Target, an alkaline shock protein from Brochothrix: MVQALNHEELGQVEVAPEVLGVIASIAASEVEGVVDMHGTFYNALAEKFGRVNYTKGVKIDMINDAIVVDVYVTVAYGKAIPLVAEAVQENVQSTIYTMTNLDIREVNIHVVDIQIVKHA

Starting nanobody: EVQLVESGGGLVEAGGSLRLSCVASGLTFSIKAMAWFRQVPGQEREFVSHIIVLSGRTYYADSVKGRFTISRDNAKNAMYLQMNELKPDDTAVYYCAALRRIGLPRLSPDSVDFWGQGTQVTVSS

Here is the predicted structure of the unmutated complex.
Amino acid sequence: MVQALNHEELGQVEVAPEVLGVIASIAASEVEGVVDMHGTFYNALAEKFGRVNYTKGVKIDMINDAIVVDVYVTVAYGKAIPLVAEAVQENVQSTIYTMTNLDIREVNIHVVDIQIVKHA
Amino acid sequence: EVQLVESGGGLVEAGGSLRLSCVASGLTFSIKAMAWFRQVPGQEREFVSHIIVLSGRTYYADSVKGRFTISRDNAKNAMYLQMNELKPDDTAVYYCAALRRIGLPRLSPDSVDFWGQGTQVTVSS
């Protein structure tokens, strides 16, 4: 469990790594140029707070007590990969922070495929 | 449906300033980014600036960097463009734009989901 928000009058709020993975996956898919979230992953559990969870193209891990997000995306042909990756990094970090008050140490972007986007 | 209404355009002398406003209404929760474009008759719409709704991150065309500042007021669903040190080359119709997806730093007009009606900015020499 990841501690997200302390409501000092009512107790603690904790966020499961699986929830962070869902948030990150949705945030990545919102970026222009991201065609698909790559891969199907099973959730992996690691001891302590550092559980490894995979949710549709996202891997959440704890490294040195910091949250690290790895995002695996397919990018549309013709889009500038570095710009897409930067936008994904920023949107994932901002969305998680806004929704959970957690600050992510790093967001790593893995462009694993390129696809031509067809229109009906 | 999202509607965008621009205001604040006008005539100004070179070196002057204007502040453009854009108010969004309708199903505004779907908007992920807002932008300013401008158009000179006979030319395609040119990207000026955009802002990401959630993060507040801003981007600018090279031609306006350092002179123009985009900002947003979440409570009013309003976006602003502060234009300083205006030049005759800044003369154009300025359009407010909204996107349902997070756009890349330099937006194409094809990325825009909703357009405003436009407001004229004229910079005299």
């Amino acid at each position: 469990m990841v501690q997200a928000l302390n409501h000092e009058e009512l107790g603690q709020v904790e966020v499961a790594p699986e929830v962070l993975g869902v948030i990150a996956s949705i945030a990545a898919s919102e970026v222009e140029g991201v065609v698909d979230m790559h891969g199907t992953f099973y959730n992996a559990l690691a001891e302590k707070f550092g559980r490894v969870n995979y949710t549709k193209g996202v891997k959440i891990d704890m490294i040195n007590d910091a949250i690290v997000v790895d995002v695996y995306v397919t990018v549309a042909y013709g889009k500038a990969i570095p710009l897409v990756a930067e936008a994904v990094q920023e949107n994932v970090q901002s969305t998680i922070y806004t929704m959970t008050n957690l600050d992510i140490r790093e967001v790593n972007i893995h462009v694993v495929d390129i696809q031509i986007v067809k229109h009906a | 449906e999202v509607q965008l209404v621009e205001s604040g355009g006008g005539l100004v002398e070179a070196g002057g300033s204007l502040r453009l406003s854009c108010v969004a209404s309708g199903l505004t929760f779907s908007i992920k980014a807002m932008a300013w474009f401008r158009q000179v008759p006979g030319q395609e719409r040119e990207f000026v600036s955009h802002i990401i709704v959630l993060s507040g991150r801003t981007y600018y065309a090279d031609s306006v960097k350092g002179r123009f500042t985009i900002s947003r007021d979440n409570a009013k669903n309003a976006m602003y463009l502060q234009m300083n040190e205006l030049k005759p080359d800044d003369t154009a119709v300025y359009y407010c734009a909204a996107l349902r997806r997070i756009g890349l730093p330099r937006l194409s007009p094809d990325s825009v989901d909703f357009w405003g009606q436009g407001t004229q900015v004229t910079v005299s020499s």

Numbering runs sequentially along each chain, without an antibody scheme. Nothing here is measured at the bench: the structures and all effects on binding are computed.

The site spans target S29 to V34, where a helix runs into a loop, and a helical face beginning at L83. The binder's CDR1 meets target E30, CDR2 lies along the helical face, and CDR3 reaches both regions. Each variant is built from and compared with the reference, the best design so far.

Is Y59K+I102Y predicted to bind better than, worse than, or the same as the starting design?

Prediction: Worse. In CDR2, Y59 hydrogen-bonds to target E90, while I102 in CDR3 nestles against target E30, V31 and N91. The variant cannot be placed reliably. Tyrosine may crowd position 102, but neither swap is isolated.

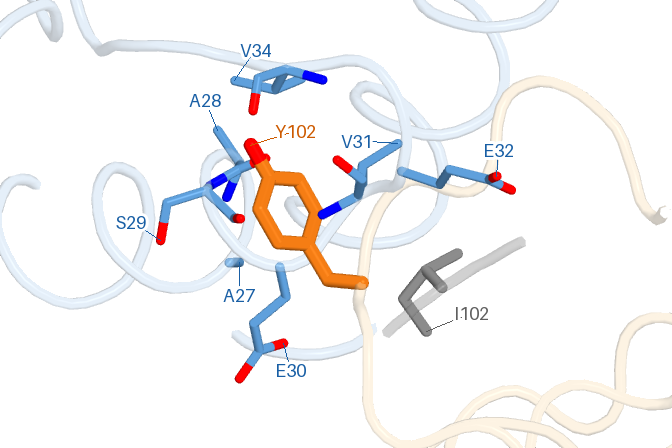
I102Y overlaid on the reference pose near target E30, V31 and E32, with the old side chain gray, the new one orange and target residues blue. In every panel, a dashed line is a polar contact in that particular model; the text goes by what most predictions agree on, which may be fewer bonds.

Would R101Y+I102G be a step backward?

Prediction: Yes, modelled binding worsens. In CDR3, R101 hydrogen-bonds to the target backbone at S29, V31 and V34, and I102 pairs its backbone with that of target E30 and E32. No dependable pose emerges. Tyrosine probably cannot reproduce arginine's bonds, and glycine may loosen the loop.

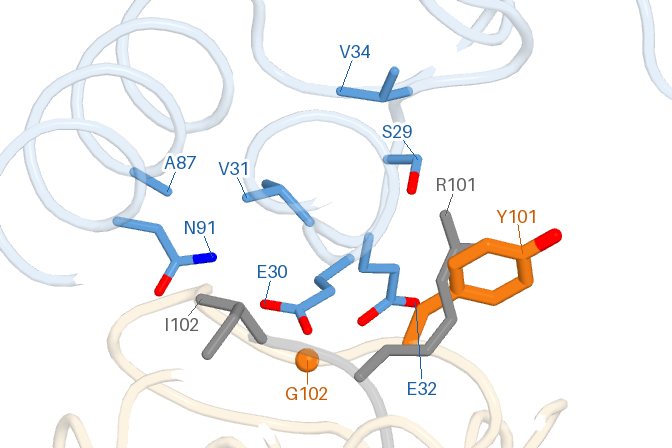
R101Y+I102G beside target S29 to E32, V34 and N91.

Is S111R expected to bind worse than the reference?

Prediction: Yes, worse. S111 in CDR3 hydrogen-bonds to target E32. Arginine could in principle pair with that acid, yet the variant's placement is uncertain, suggesting that fit matters more than charge here.

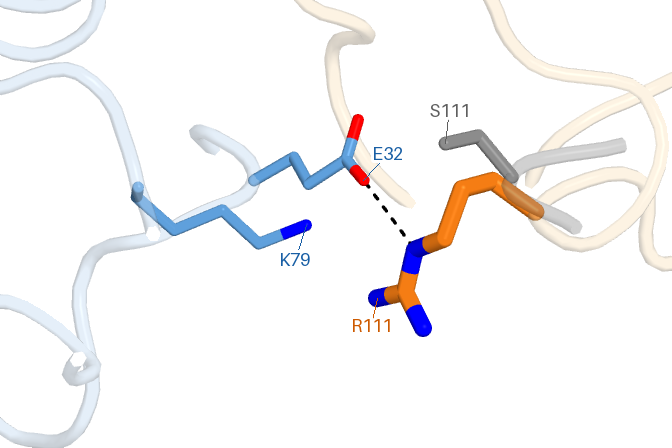
S111R with target E32 and K79.

Does S55R+R101Y do anything to binding at all?

Prediction: Yes, it weakens computed binding. S55 in CDR2 only grazes target S94, whereas R101 holds the target backbone. The variant has no convincing pose. Losing R101 again is a plausible cause, though R101Y is never tested alone.

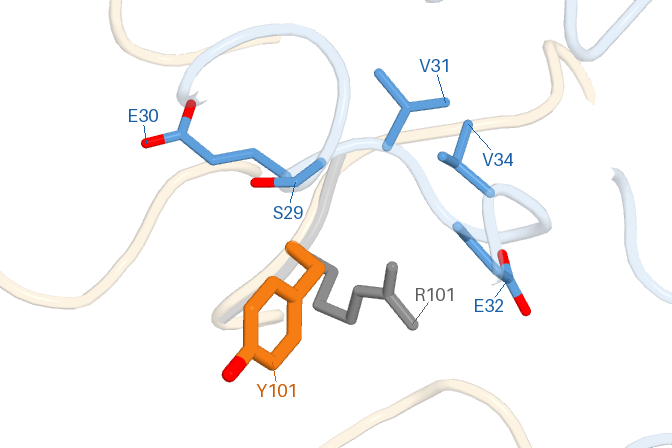
R101Y overlaid on the reference pose near target S29 to E32 and V34.

How does predicted affinity change with R101M+I102L?

Prediction: It falls. Methionine's side chain cannot donate the hydrogen bonds that binder R101 offers the target backbone. Leucine keeps position 102 hydrophobic but branches differently, which may spoil the fit against target V31. With no trustworthy pose, either swap could be responsible.

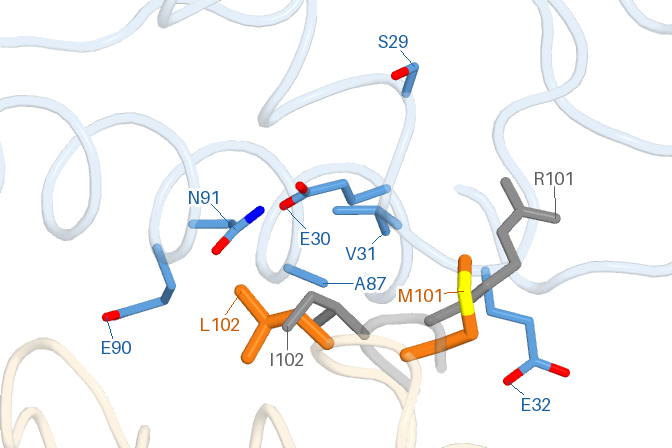
R101M+I102L near target S29 to E32 and N91.

Does S55H make a better, worse or equivalent binder?

Prediction: A far better binder. Where serine merely brushes target S94, histidine rests against it and hydrogen-bonds to target N91. Binder L104 also gains contact with target L83. The polar ring apparently spans a gap that serine leaves open. This variant becomes the reference.

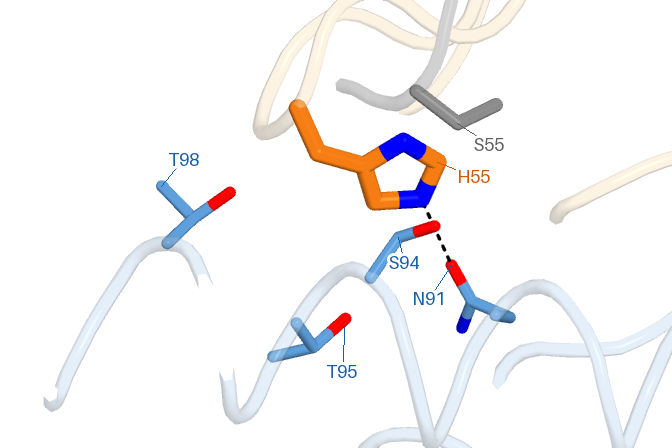
S55H with target N91, S94, T95 and T98.

Is K32Y predicted to bind better than, worse than, or the same as the reference?

Prediction: Far worse. K32 in CDR1 lies against target E30 and forms a salt bridge with it. With tyrosine, the binder's position becomes uncertain. Because this swap comes alone, it shows that the lysine matters, most likely for its positive charge.

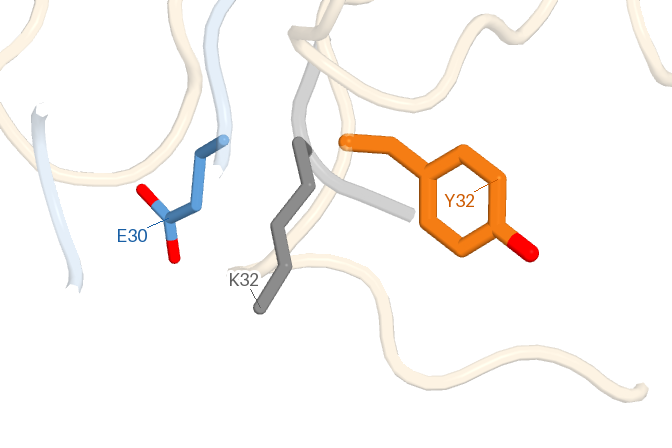
K32Y overlaid on the reference pose beside target E30.

Would I102V be a step backward?

Prediction: No, a step forward in modelled binding. Valine keeps the backbone hydrogen bonds to target E30 and E32 and still fits against target E30, V31 and N91. Elsewhere, binder H55 gains contact with target T98. The unchanged local contacts do not explain the gain, though a smaller side chain may let the binder settle closer. V102 joins H55 in the reference.

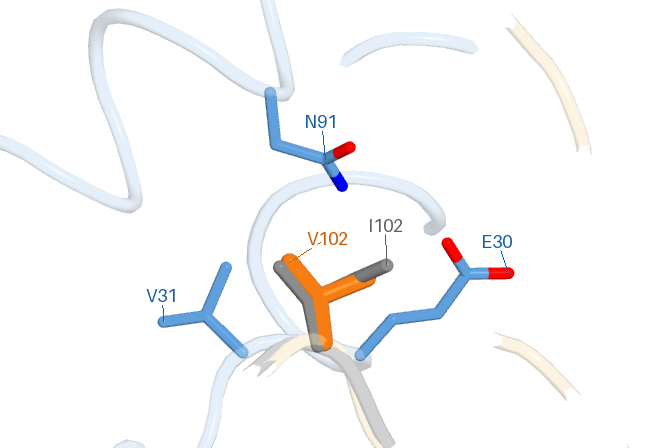
I102V with target E30, V31 and N91.

Is I31L expected to bind worse than the reference?

Prediction: No, they are comparable. Neither isoleucine nor leucine at this CDR1 position makes lasting contact with the target, so there seems little to gain or lose. The reference keeps I31.

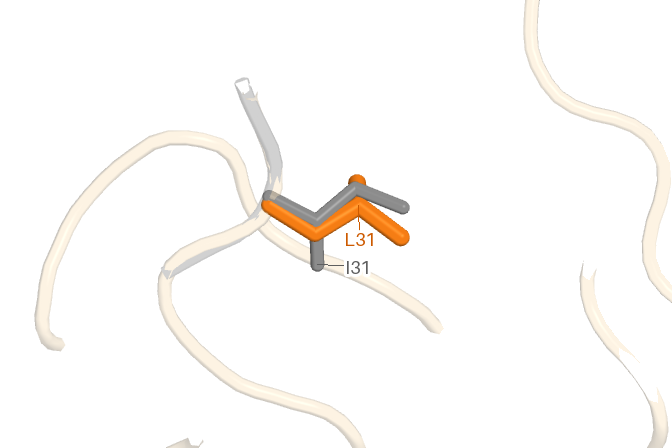
I31L, with no target residue close enough to be drawn.

Does I52Q+V102N do anything to binding at all?

Prediction: Yes, it greatly weakens computed binding. I52 in CDR2 only skims target N91, while binder V102 sits against target E30, V31 and N91. The variant yields no reliable pose. Both swaps replace a hydrophobic side chain with an amide, which may be costly to bury, but their effects cannot be separated.

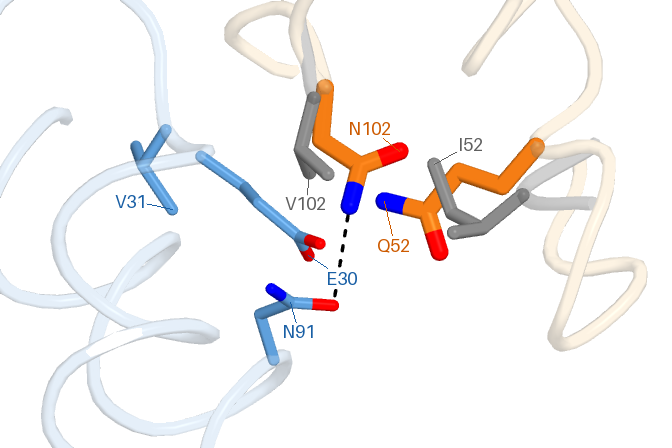
I52Q+V102N near target E30, V31 and N91.

How does predicted affinity change with H55S?

Prediction: It falls sharply. Binder H55 hydrogen-bonds to target N91 and lies against S94, T95 and T98 on the same helix, whereas serine scarcely reaches S94. New contacts from binder L54 to target T98 and from binder L104 to target E32 evidently do not compensate. The reversal supports the value of histidine, which stays.

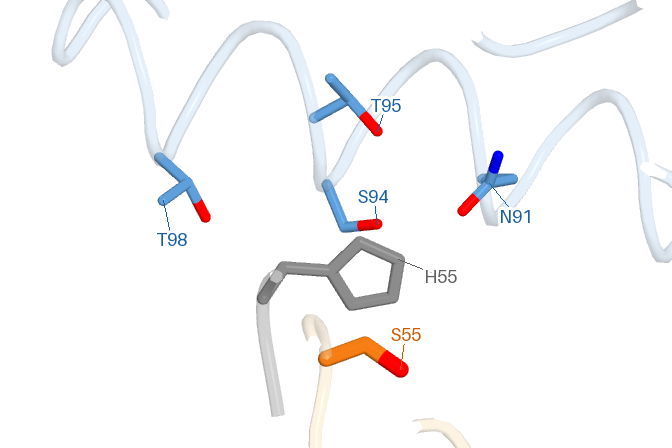
H55S with target N91, S94, T95 and T98.

Does R106Y+S111F make a better, worse or equivalent binder?

Prediction: A far worse binder. Position 106 in CDR3 has no persistent target contact before or after. Binder F111 leans on target E32 and K79 but gives up serine's hydrogen bond to E32. Binder L104 gains a backbone hydrogen bond and packing with that glutamate, without rescuing the variant. A bulky ring may suit this charged patch poorly, although R106Y could also contribute.

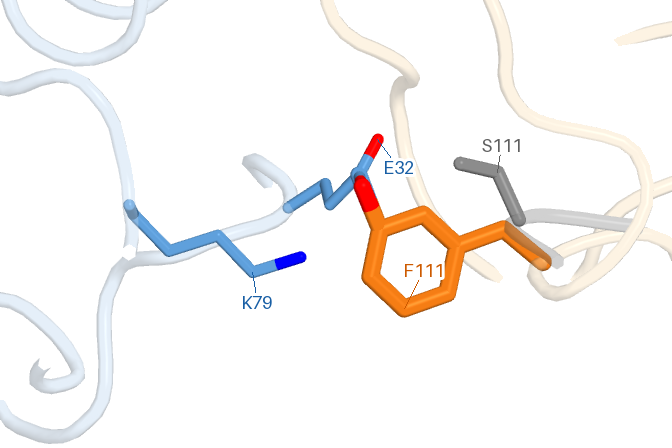
S111F with target E32 and K79.

Is P105F predicted to bind better than, worse than, or the same as the reference?

Prediction: About the same. P105 in CDR3 makes only glancing contact with target L83 and A87, while phenylalanine lies across target E86, A87 and E90. The added contact brings no clear benefit, perhaps because a nonpolar ring gains little between acidic side chains. The reference is unchanged.

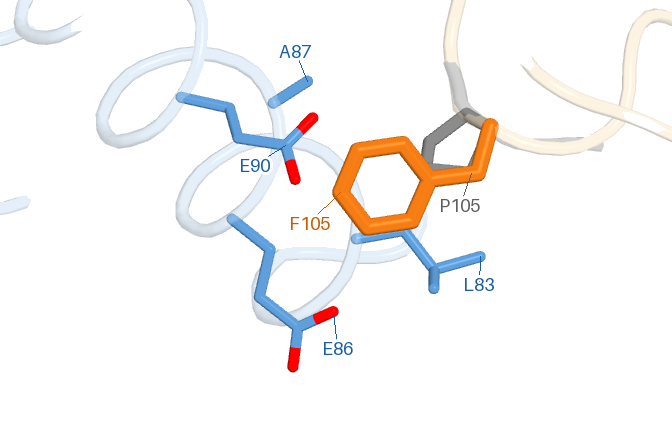
P105F near target L83, E86, A87 and E90.

Would L54F+P105T be a step backward?

Prediction: No, modelled binding improves. In CDR2, L54 rests on target T95, and phenylalanine extends that contact to target T98 and M99. Binder T105, like the proline before it, hardly meets the target, now grazing E86 and E90. The ring's fit against threonine methyl groups and methionine is a plausible explanation, but neither swap is tested alone. Both enter the reference.

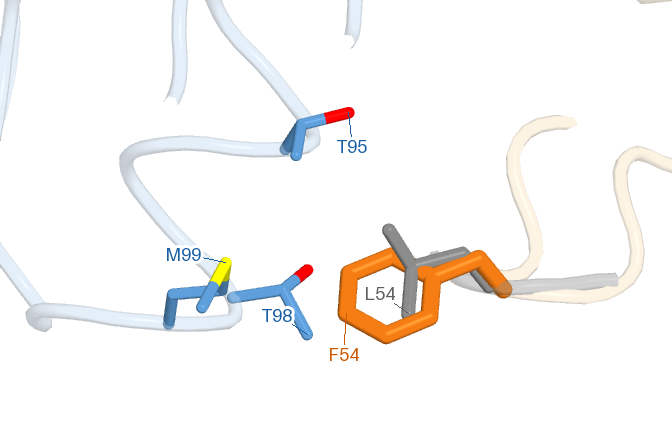
L54F with target T95, T98 and M99.

Is I31L expected to bind worse than this new reference?

Prediction: No, they are again comparable. Binder position 31 still forms no stable target contact with either side chain, and the swap is not kept.

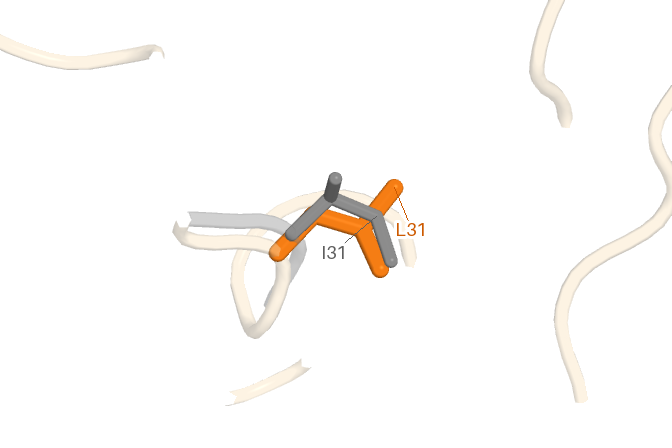
I31L, with no target residue near enough to appear.

The best design overall carries L54F+S55H+I102V+P105T. It is predicted to bind far better than the start, and its interface is modelled with confidence.

Final nanobody: EVQLVESGGGLVEAGGSLRLSCVASGLTFSIKAMAWFRQVPGQEREFVSHIIVFHGRTYYADSVKGRFTISRDNAKNAMYLQMNELKPDDTAVYYCAALRRVGLTRLSPDSVDFWGQGTQVTVSS

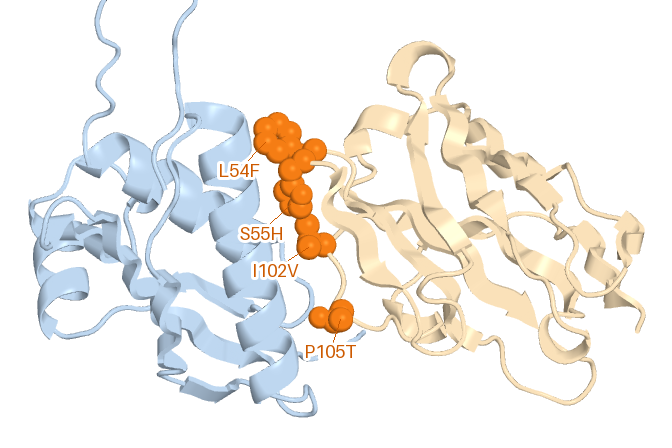
The whole final complex, with the target pale blue, the binder pale orange and the side chains changed by L54F+S55H+I102V+P105T as orange spheres.

Around target S29 to V34, the predictions favor charge pairing and close backbone contact. Binder K32 supplies a positive charge for target E30, R101 donates hydrogen bonds to the target backbone, and the small, polar S111 meets target E32. Binder position 102 does best with a compact, branched hydrophobic residue, valine ahead of isoleucine.

Along the helical face, they favor histidine at binder position 55, which both reaches target N91 and lies against the helix. An aromatic ring at 54 appears to suit target T95, T98 and M99, at least alongside T105. Binder R57 and Y59 engage target E90, and binder L104 covers target L83 and V84, though none of these is probed on its own.

The predictions argue against tyrosine at binder position 32, a return to serine at 55, and bulky side chains at 111. Variants that lose R101, or put glycine, leucine, asparagine or tyrosine at 102, also fare worse, though always with a second swap present. Leucine at 31 and phenylalanine at 105 make little predicted difference.